# Minibinder mutations against a bacterial TetR-family transcriptional regulator

Target sequence: MQVKKDDIQNKILTVAQRLFIKNGYENTSLKMIADRSYISKSNIYRYYRSKEDIYEALVGPARQAVVNTMSIFFTPEFIGIYSPDKCEEIAPILAKLFCEHRKGMLIALRSETGTDRKMIEQSIIAKFIEACPIDDDGTKELISKLLIYGLIEILLKYSDEENIQKHLKHLIYYHYLGLDGLKADIGCK

Starting minibinder: MRTKEEKEKLFIAAFEFLVTGDDTKAKKYLSPEKLKEMEDIVAEFRKNYLNPEEAVKEFRKIIS

Predicted structure:
């Protein structure tokens, strides 16, 4: 009986995801993936040209979903609905997104030397700086980094939706009130 | 016709649908015609055919 191409591709991805999470991206070889998938190393090239292509299949969708969602937060339409009571409504939504994409994001974020982690951080930081009303460039950069590093800490530390939701709510609330205090002290554009 | 609170509720429902695919609140709050328009925007955004700014701009047209 001939196995469908999609079944083989999905098996490769499932195996690779487990190995990348367990051993790290750098410590996982294409041979390890092939061996655990019960496919020859030469035959794996029919599906993926490299370890990097497998990585992108696993991480790319997660990266795009998270970056796009965070970019929505910094649009004028969503900045205008920031308030303490809206954190109760928004945090569950973000927690669901993060849980859905958690495994892909873990692979990307745990490699501190990885270019992908730096790209994700800089993408979100740039969006926040663009939308930030604080009239001081150094302070904008600082508070943007604090927010993003807090989000990363939550994603790395918690695997359950309830804890992710709780800490996202508190982080967003803290950031919102801190931003109001800074606007009152420094001024805004 | 909508109040500030009703618009905010609709924006959050649209955000949930866009981000997670869960249309429960959007289906509850929107007419079938507006829900279909929103479904089309959500599909394009999740396939990367719309950037975040474009998606939110289209939501504003549907919700206003």
């Amino acid at each position: 009986m001939q196995v469908k191409k999609d079944d083989i591709q999905n098996k490769i991805l499932t195996v690779a995801q487990r190995l990348f999470i367990k051993n790290g991206y750098e410590n996982t070889s294409l041979k390890m993936i092939a061996d655990r998938s019960y496919i020859s190393k030469s035959n794996i090239y029919r599906y993926y040209r490299s370890k990097e292509d497998i990585y992108e299949a696993l991480v790319g969708p997660a990266r795009q979903a998270v970056v796009n969602t965070m970019s929505i937060f910094f649009t004028p339409e969503f900045i205008g609905i920031y308030s303490p009571d809206k954190c109760e409504e928004i945090a569950p939504i973000l927690a669901k997104l993060f849980c859905e994409h958690r495994k892909g994001m873990l692979i990307a974020l745990r490699s501190e030397t990885g270019t992908d982690r730096k790209m994700i951080e800089q993408s979100i930081i740039a969006k926040f700086i663009e939308a930030c009303p604080i009239d001081d460039d150094g302070t904008k950069e600082l508070i943007s980094k604090l927010l993003i590093y807090g989000l990363i800490e939550i994603l790395l530390k918690y695997s359950d939706e309830e804890n992710i939701q709780k800490h996202l709510k508190h982080l967003i609330y803290y950031h919102y009130l801190g931003l109001d205090g800074l606007k009152a002290d420094i001024g805004c554009k | 016709m909508r109040t500030k609170e009703e618009k905010e509720k609709l924006f959050i429902a649209a955000f949930e649908f866009l981000v997670t695919g869960d249309d429960t609140k959007a289906k509850k709050y929107l007419s079938p015609e507006k829900l279909k328009e929103m479904e089309d925007i959500v599909a394009e955004f999740r396939k990367n055919y719309l950037n975040p700014e474009e998606a939110v701009k289209e939501f504003r047209k549907i919700i206003s």

All structures and binding effects described here were computed and would need confirmation by experiment.

## Round 1: E8→Y and T20→Q

E8→Y with T20→Q probably left the binder holding the target less tightly, so the starting design remained the running best. In binder helix 1, Y8 gave up a salt bridge to target K86 and hydrogen-bonded to target E89, while Q20 reached the backbone of target I93. Binder I12 lost target I81 and E89 but gained I90, a shift that may have offset the new bonds.

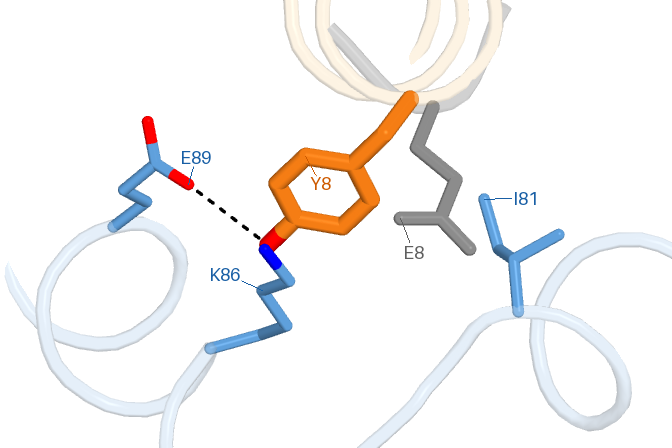
E8→Y beside target I81, K86 and E89, with the old side chain gray, the new one orange and target residues blue. These views use one predicted model apiece and draw its polar contacts as dashes; some don't hold up in repeat predictions, and the text doesn't count them.

## Round 2: F15→V and L18→F

Relative to the running best, F15→V with L18→F seemed to disfavor complex formation in the model and was discarded. In helix 1, F15 had lain against target T69, I72, F73, F78, I93 and L94. Valine reached only F73 and F78, presumably underfilling this hydrophobic patch. F18, like leucine, met only target I72.

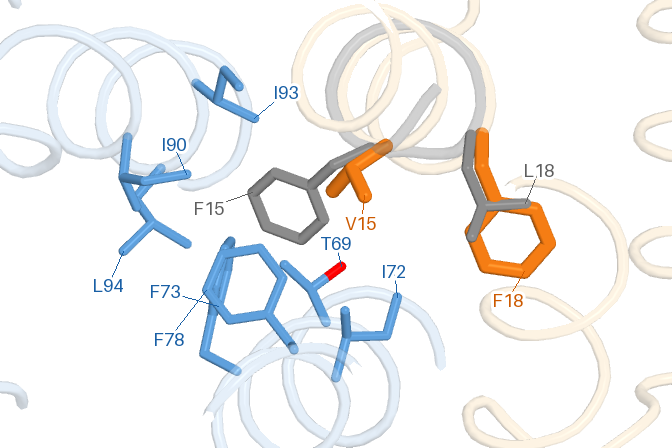
F15→V and L18→F with target I72, F73, F78, I93 and L94.

## Round 3: E8→I and D22→F

The E8→I, D22→F variant was predicted to bind far less avidly and was dropped. It could not be placed reliably on the target. Both mutations removed acidic partners of target lysines, K86 for E8 and K96 for the loop residue D22, which may have contributed.

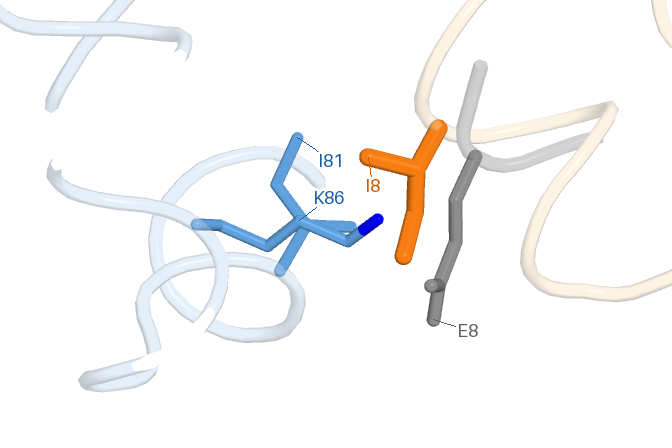
E8→I near target I81 and K86.

## Round 4: I12→Q and F15→Y

With I12→Q and F15→Y, predicted binding fell sharply, and neither was kept. No dependable binding mode emerged. I12, in helix 1, had rested against target I81, K86 and E89. Both mutations put polar groups at formerly nonpolar contacts, where shedding water could be costly.

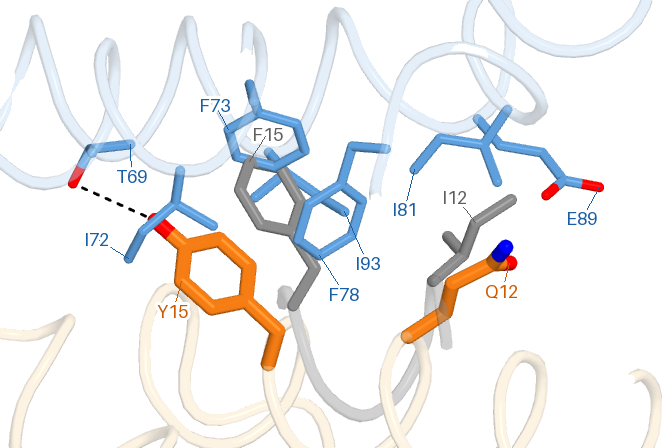
F15→Y and I12→Q among target I72, F73, F78, I81 and I93.

## Round 5: F11→M, F45→E and P52→V

Together, F11→M, F45→E and P52→V probably loosened binding and were set aside. M11, in helix 1, made firmer contact with target F78, and V52, in helix 4, traded target S71 for T69. In helix 3, F45 had covered target N68 and I72, whereas glutamate made no lasting contact. Losing that ring was a plausible cost.

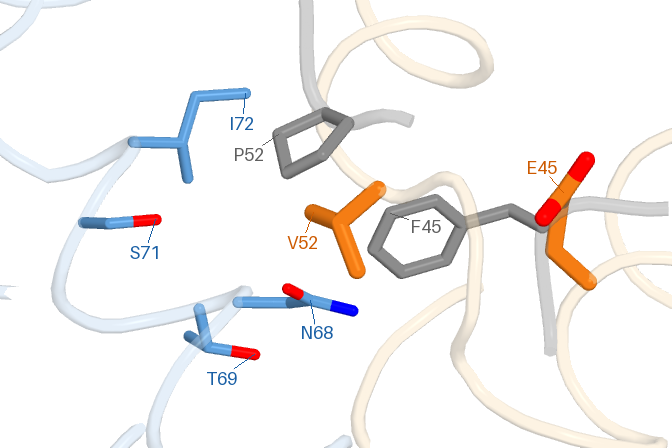
P52→V and F45→E alongside target N68, T69, S71 and I72.

## Round 6: E16→I, F45→T and V56→P

E16→I, F45→T and V56→P appeared to disfavor the modelled complex, leaving the running best unchanged. In helix 1, I16 retained contact with target I93, but the short T45 did not engage the target. P56 kept target I72 while losing E77 and F78. Lacking a backbone amide hydrogen, proline may also have strained binder helix 4.

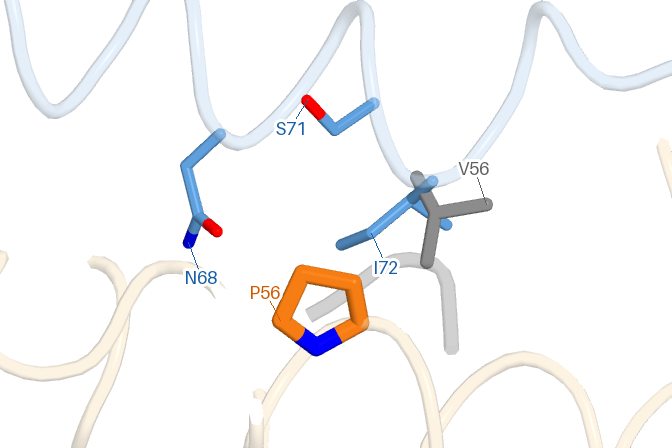
V56→P near target N68, S71 and I72, with the old binder superimposed on the new pose.

## Round 7: F11→W and F45→Y

The F11→W, F45→Y variant was expected to bind more avidly and became the running best. F11 had only grazed target F78, whereas W11 lay against both E77 and F78, suggesting better coverage of this target loop. Y45 kept a ring on target I72, and binder N48 gained a hydrogen bond to target Q64. The gain came despite loss of the salt bridge from binder E8 to target K86.

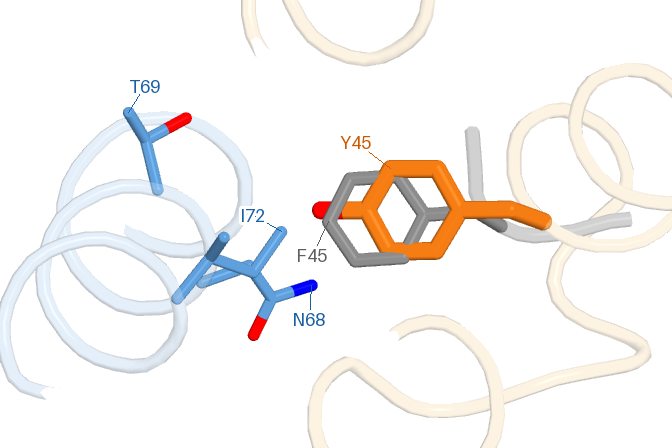
F45→Y next to target N68, T69 and I72.

## Round 8: P52→L, V56→P and R60→L

Predicted binding went down with P52→L, V56→P and R60→L, so none was carried forward. L52 lost target S71 and I72, P56 lost target T75, and L60 could not replace arginine's salt bridge to target E77. Helix 4 apparently lost much of its grip, although binder Y45 gained a hydrogen bond to target T69.

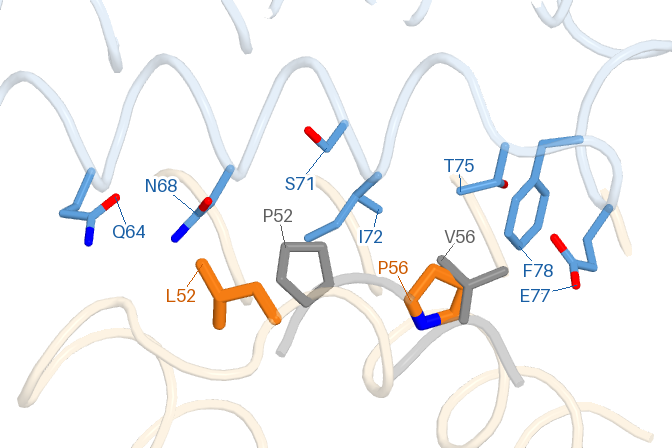
P52→L and V56→P facing target N68, S71, I72 and T75.

## Round 9: F15→H, L18→I and Y45→R

F15→H, L18→I and Y45→R probably weakened binding greatly and were rejected. The model found no trustworthy arrangement of the complex. L18 had been marginal at the interface, so the likelier causes were polar histidine in the target's hydrophobic patch and charged arginine replacing the ring against target I72.

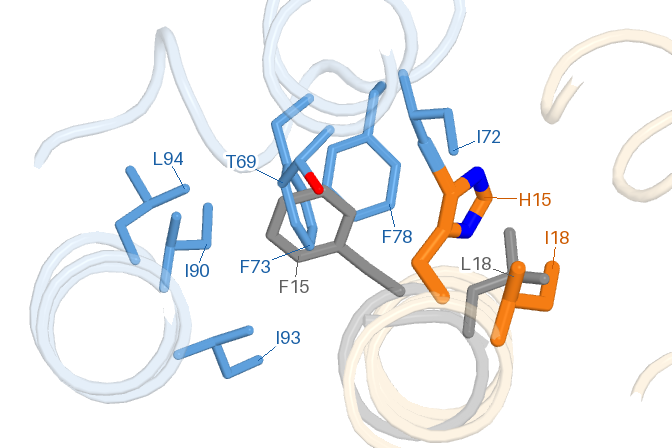
F15→H and L18→I with target T69, I72, F73, F78 and I93.

## Round 10: I12→H, F15→L and L18→W

Against the running best, I12→H, F15→L and L18→W seemed to disfavor the computed complex strongly and were not retained. H12 lost target K86 and I90 while gaining I93, and L15 no longer reached target T69 or L94. W18 met target I72, but binder Y45 lost it. Even a hydrophobic leucine may have filled the F15 site incompletely.

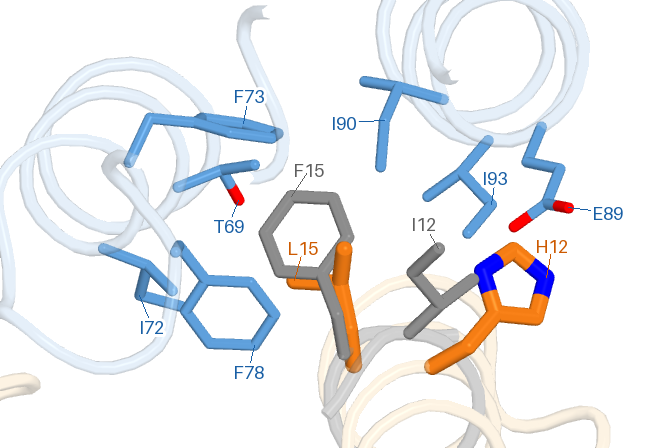
F15→L and I12→H among target I72, F73, F78, E89 and I93.

## Round 11: W11→N, E16→F and V19→W

The W11→N, E16→F, V19→W variant was predicted to bind much less avidly and was abandoned. Its position on the target was uncertain. Asparagine removed nonpolar bulk beside target F78, and tryptophan may have been too large for the helix 1 site where V19 had nestled against target T69, I93 and L97.

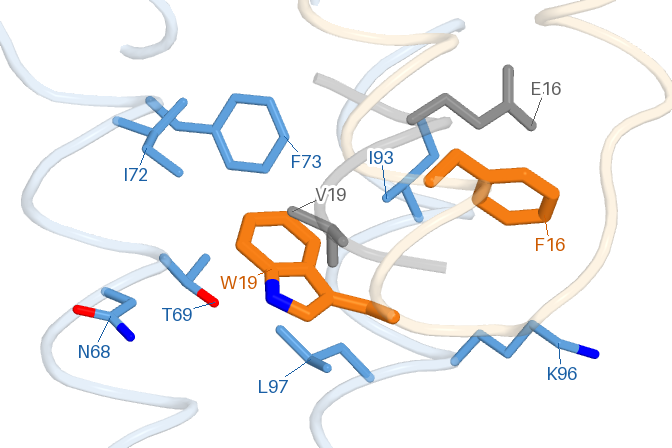
V19→W and E16→F near target T69, I93, K96 and L97.

## Round 12: E8→D, W11→L and E53→D

With E8→D, W11→L and E53→D, predicted binding went up, giving a new running best. L11 kept target E77 and F78 and added I81, suggesting that fit mattered more than size. D8 contacted target I81 and K86, which E8 had by then scarcely reached, and binder E5 formed a salt bridge with K86. These gains may have outweighed the salt bridge to target K127 that D53 lost in helix 4.

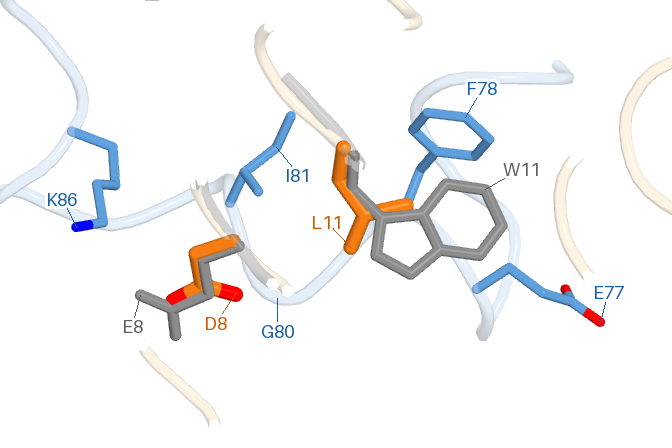
W11→L and E8→D beside target E77, F78, I81 and K86.

## Round 13: L11→W and F59→W

L11→W with F59→W probably left binding about as tight as before, and the running best stood. W11 gave up target I81, while position 59, in helix 4, switched from target F78 to I72. Binder L18 lost I72, so the larger rings seemed to redistribute contacts without net benefit.

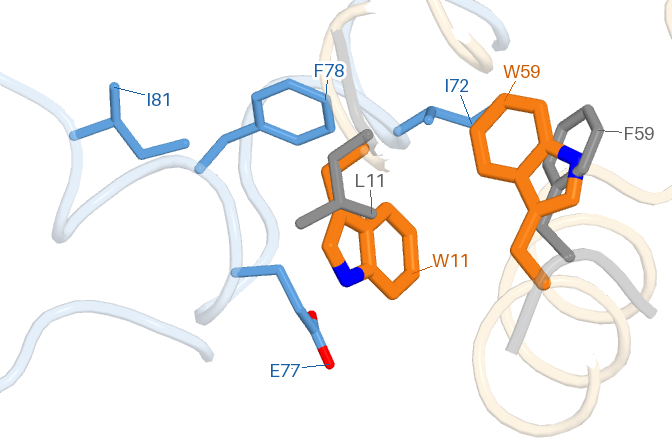
L11→W and F59→W with target I72, E77, F78 and I81.

## Round 14: L11→W and F15→R

L11→W with F15→R appeared to disfavor the modelled complex heavily and was discarded. R15 formed a salt bridge to target E77 and hydrogen bonds to target T75 and the I72 backbone, but lost T69, I93 and L94. W11 only brushed target F78. Since tryptophan had been tolerated at position 11 before, arginine was the likelier cause, its polar bonds seemingly a poor exchange for hydrophobic burial.

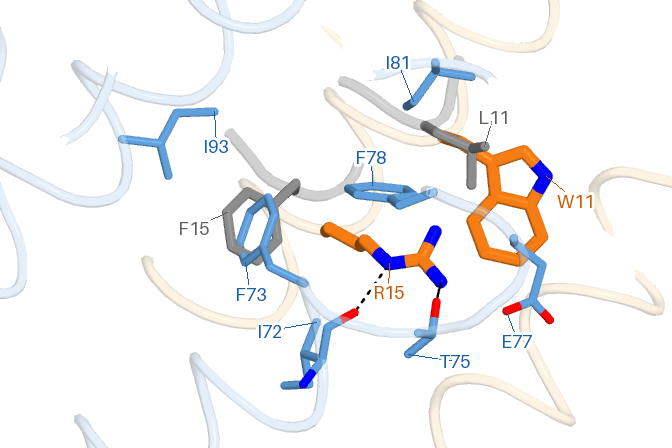
F15→R and L11→W near target I72, T75, E77, F78 and I93.

## Round 15: A43→S and F59→W

The A43→S, F59→W variant was expected to bind less avidly and was not kept. Position 43, in helix 3, made no stable target contact as either residue. W59 touched both target I72 and F78, but binder L18 lost I72 and binder V56 lost target T75 and E77. Crowding was possible, though the contacts did not clearly explain why this pair fared worse than the one in round 13.

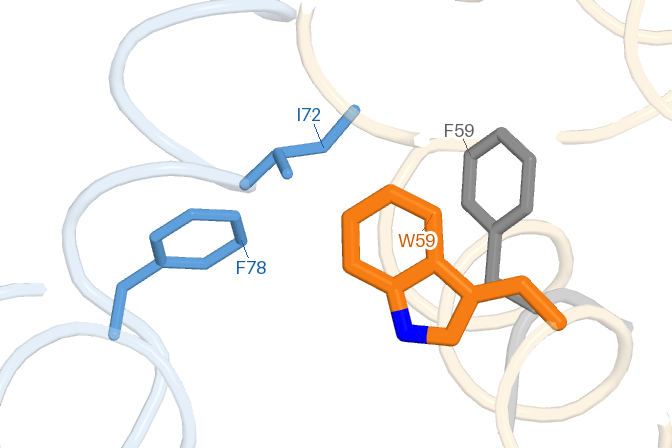
F59→W next to target I72 and F78.

## Final design and target preferences

The best design, from round 12, carried E8→D, F11→L, F45→Y and E53→D. It was predicted to bind far better than the starting design, with a confidently modelled interface.

Final minibinder: MRTKEEKDKLLIAAFEFLVTGDDTKAKKYLSPEKLKEMEDIVAEYRKNYLNPDEAVKEFRKIIS

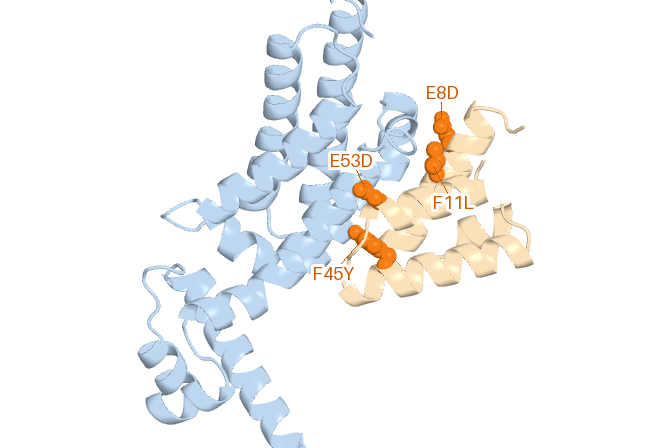
The final complex, with the target pale blue, the binder pale orange and side chains that differ from the start as orange spheres.

Because mutations were always combined, preferences at single positions were inferred. The predictions favored a hydrophobic core built on binder F15, against target T69, F73, F78, I93 and L94. Every variant that replaced F15 fared worse. Around it, they favored aliphatic I12 and compact V19 near target I90, I93 and L97, and leucine or tryptophan at binder position 11 against target F78. Target I72 was best served by an aromatic ring at binder position 45, together with binder P52 and V56. In the final model, the Y45 hydroxyl also allowed hydrogen bonding to target T69.

At the rim, the favored designs kept acidic binder residues at positions 5 and 8 near target K86, and binder R60 opposite target E77, although some salt bridges proved dispensable. The predictions argued against polar replacements at binder positions 12 and 15, small or charged residues at 45, a bulky ring at 19 and proline at 56.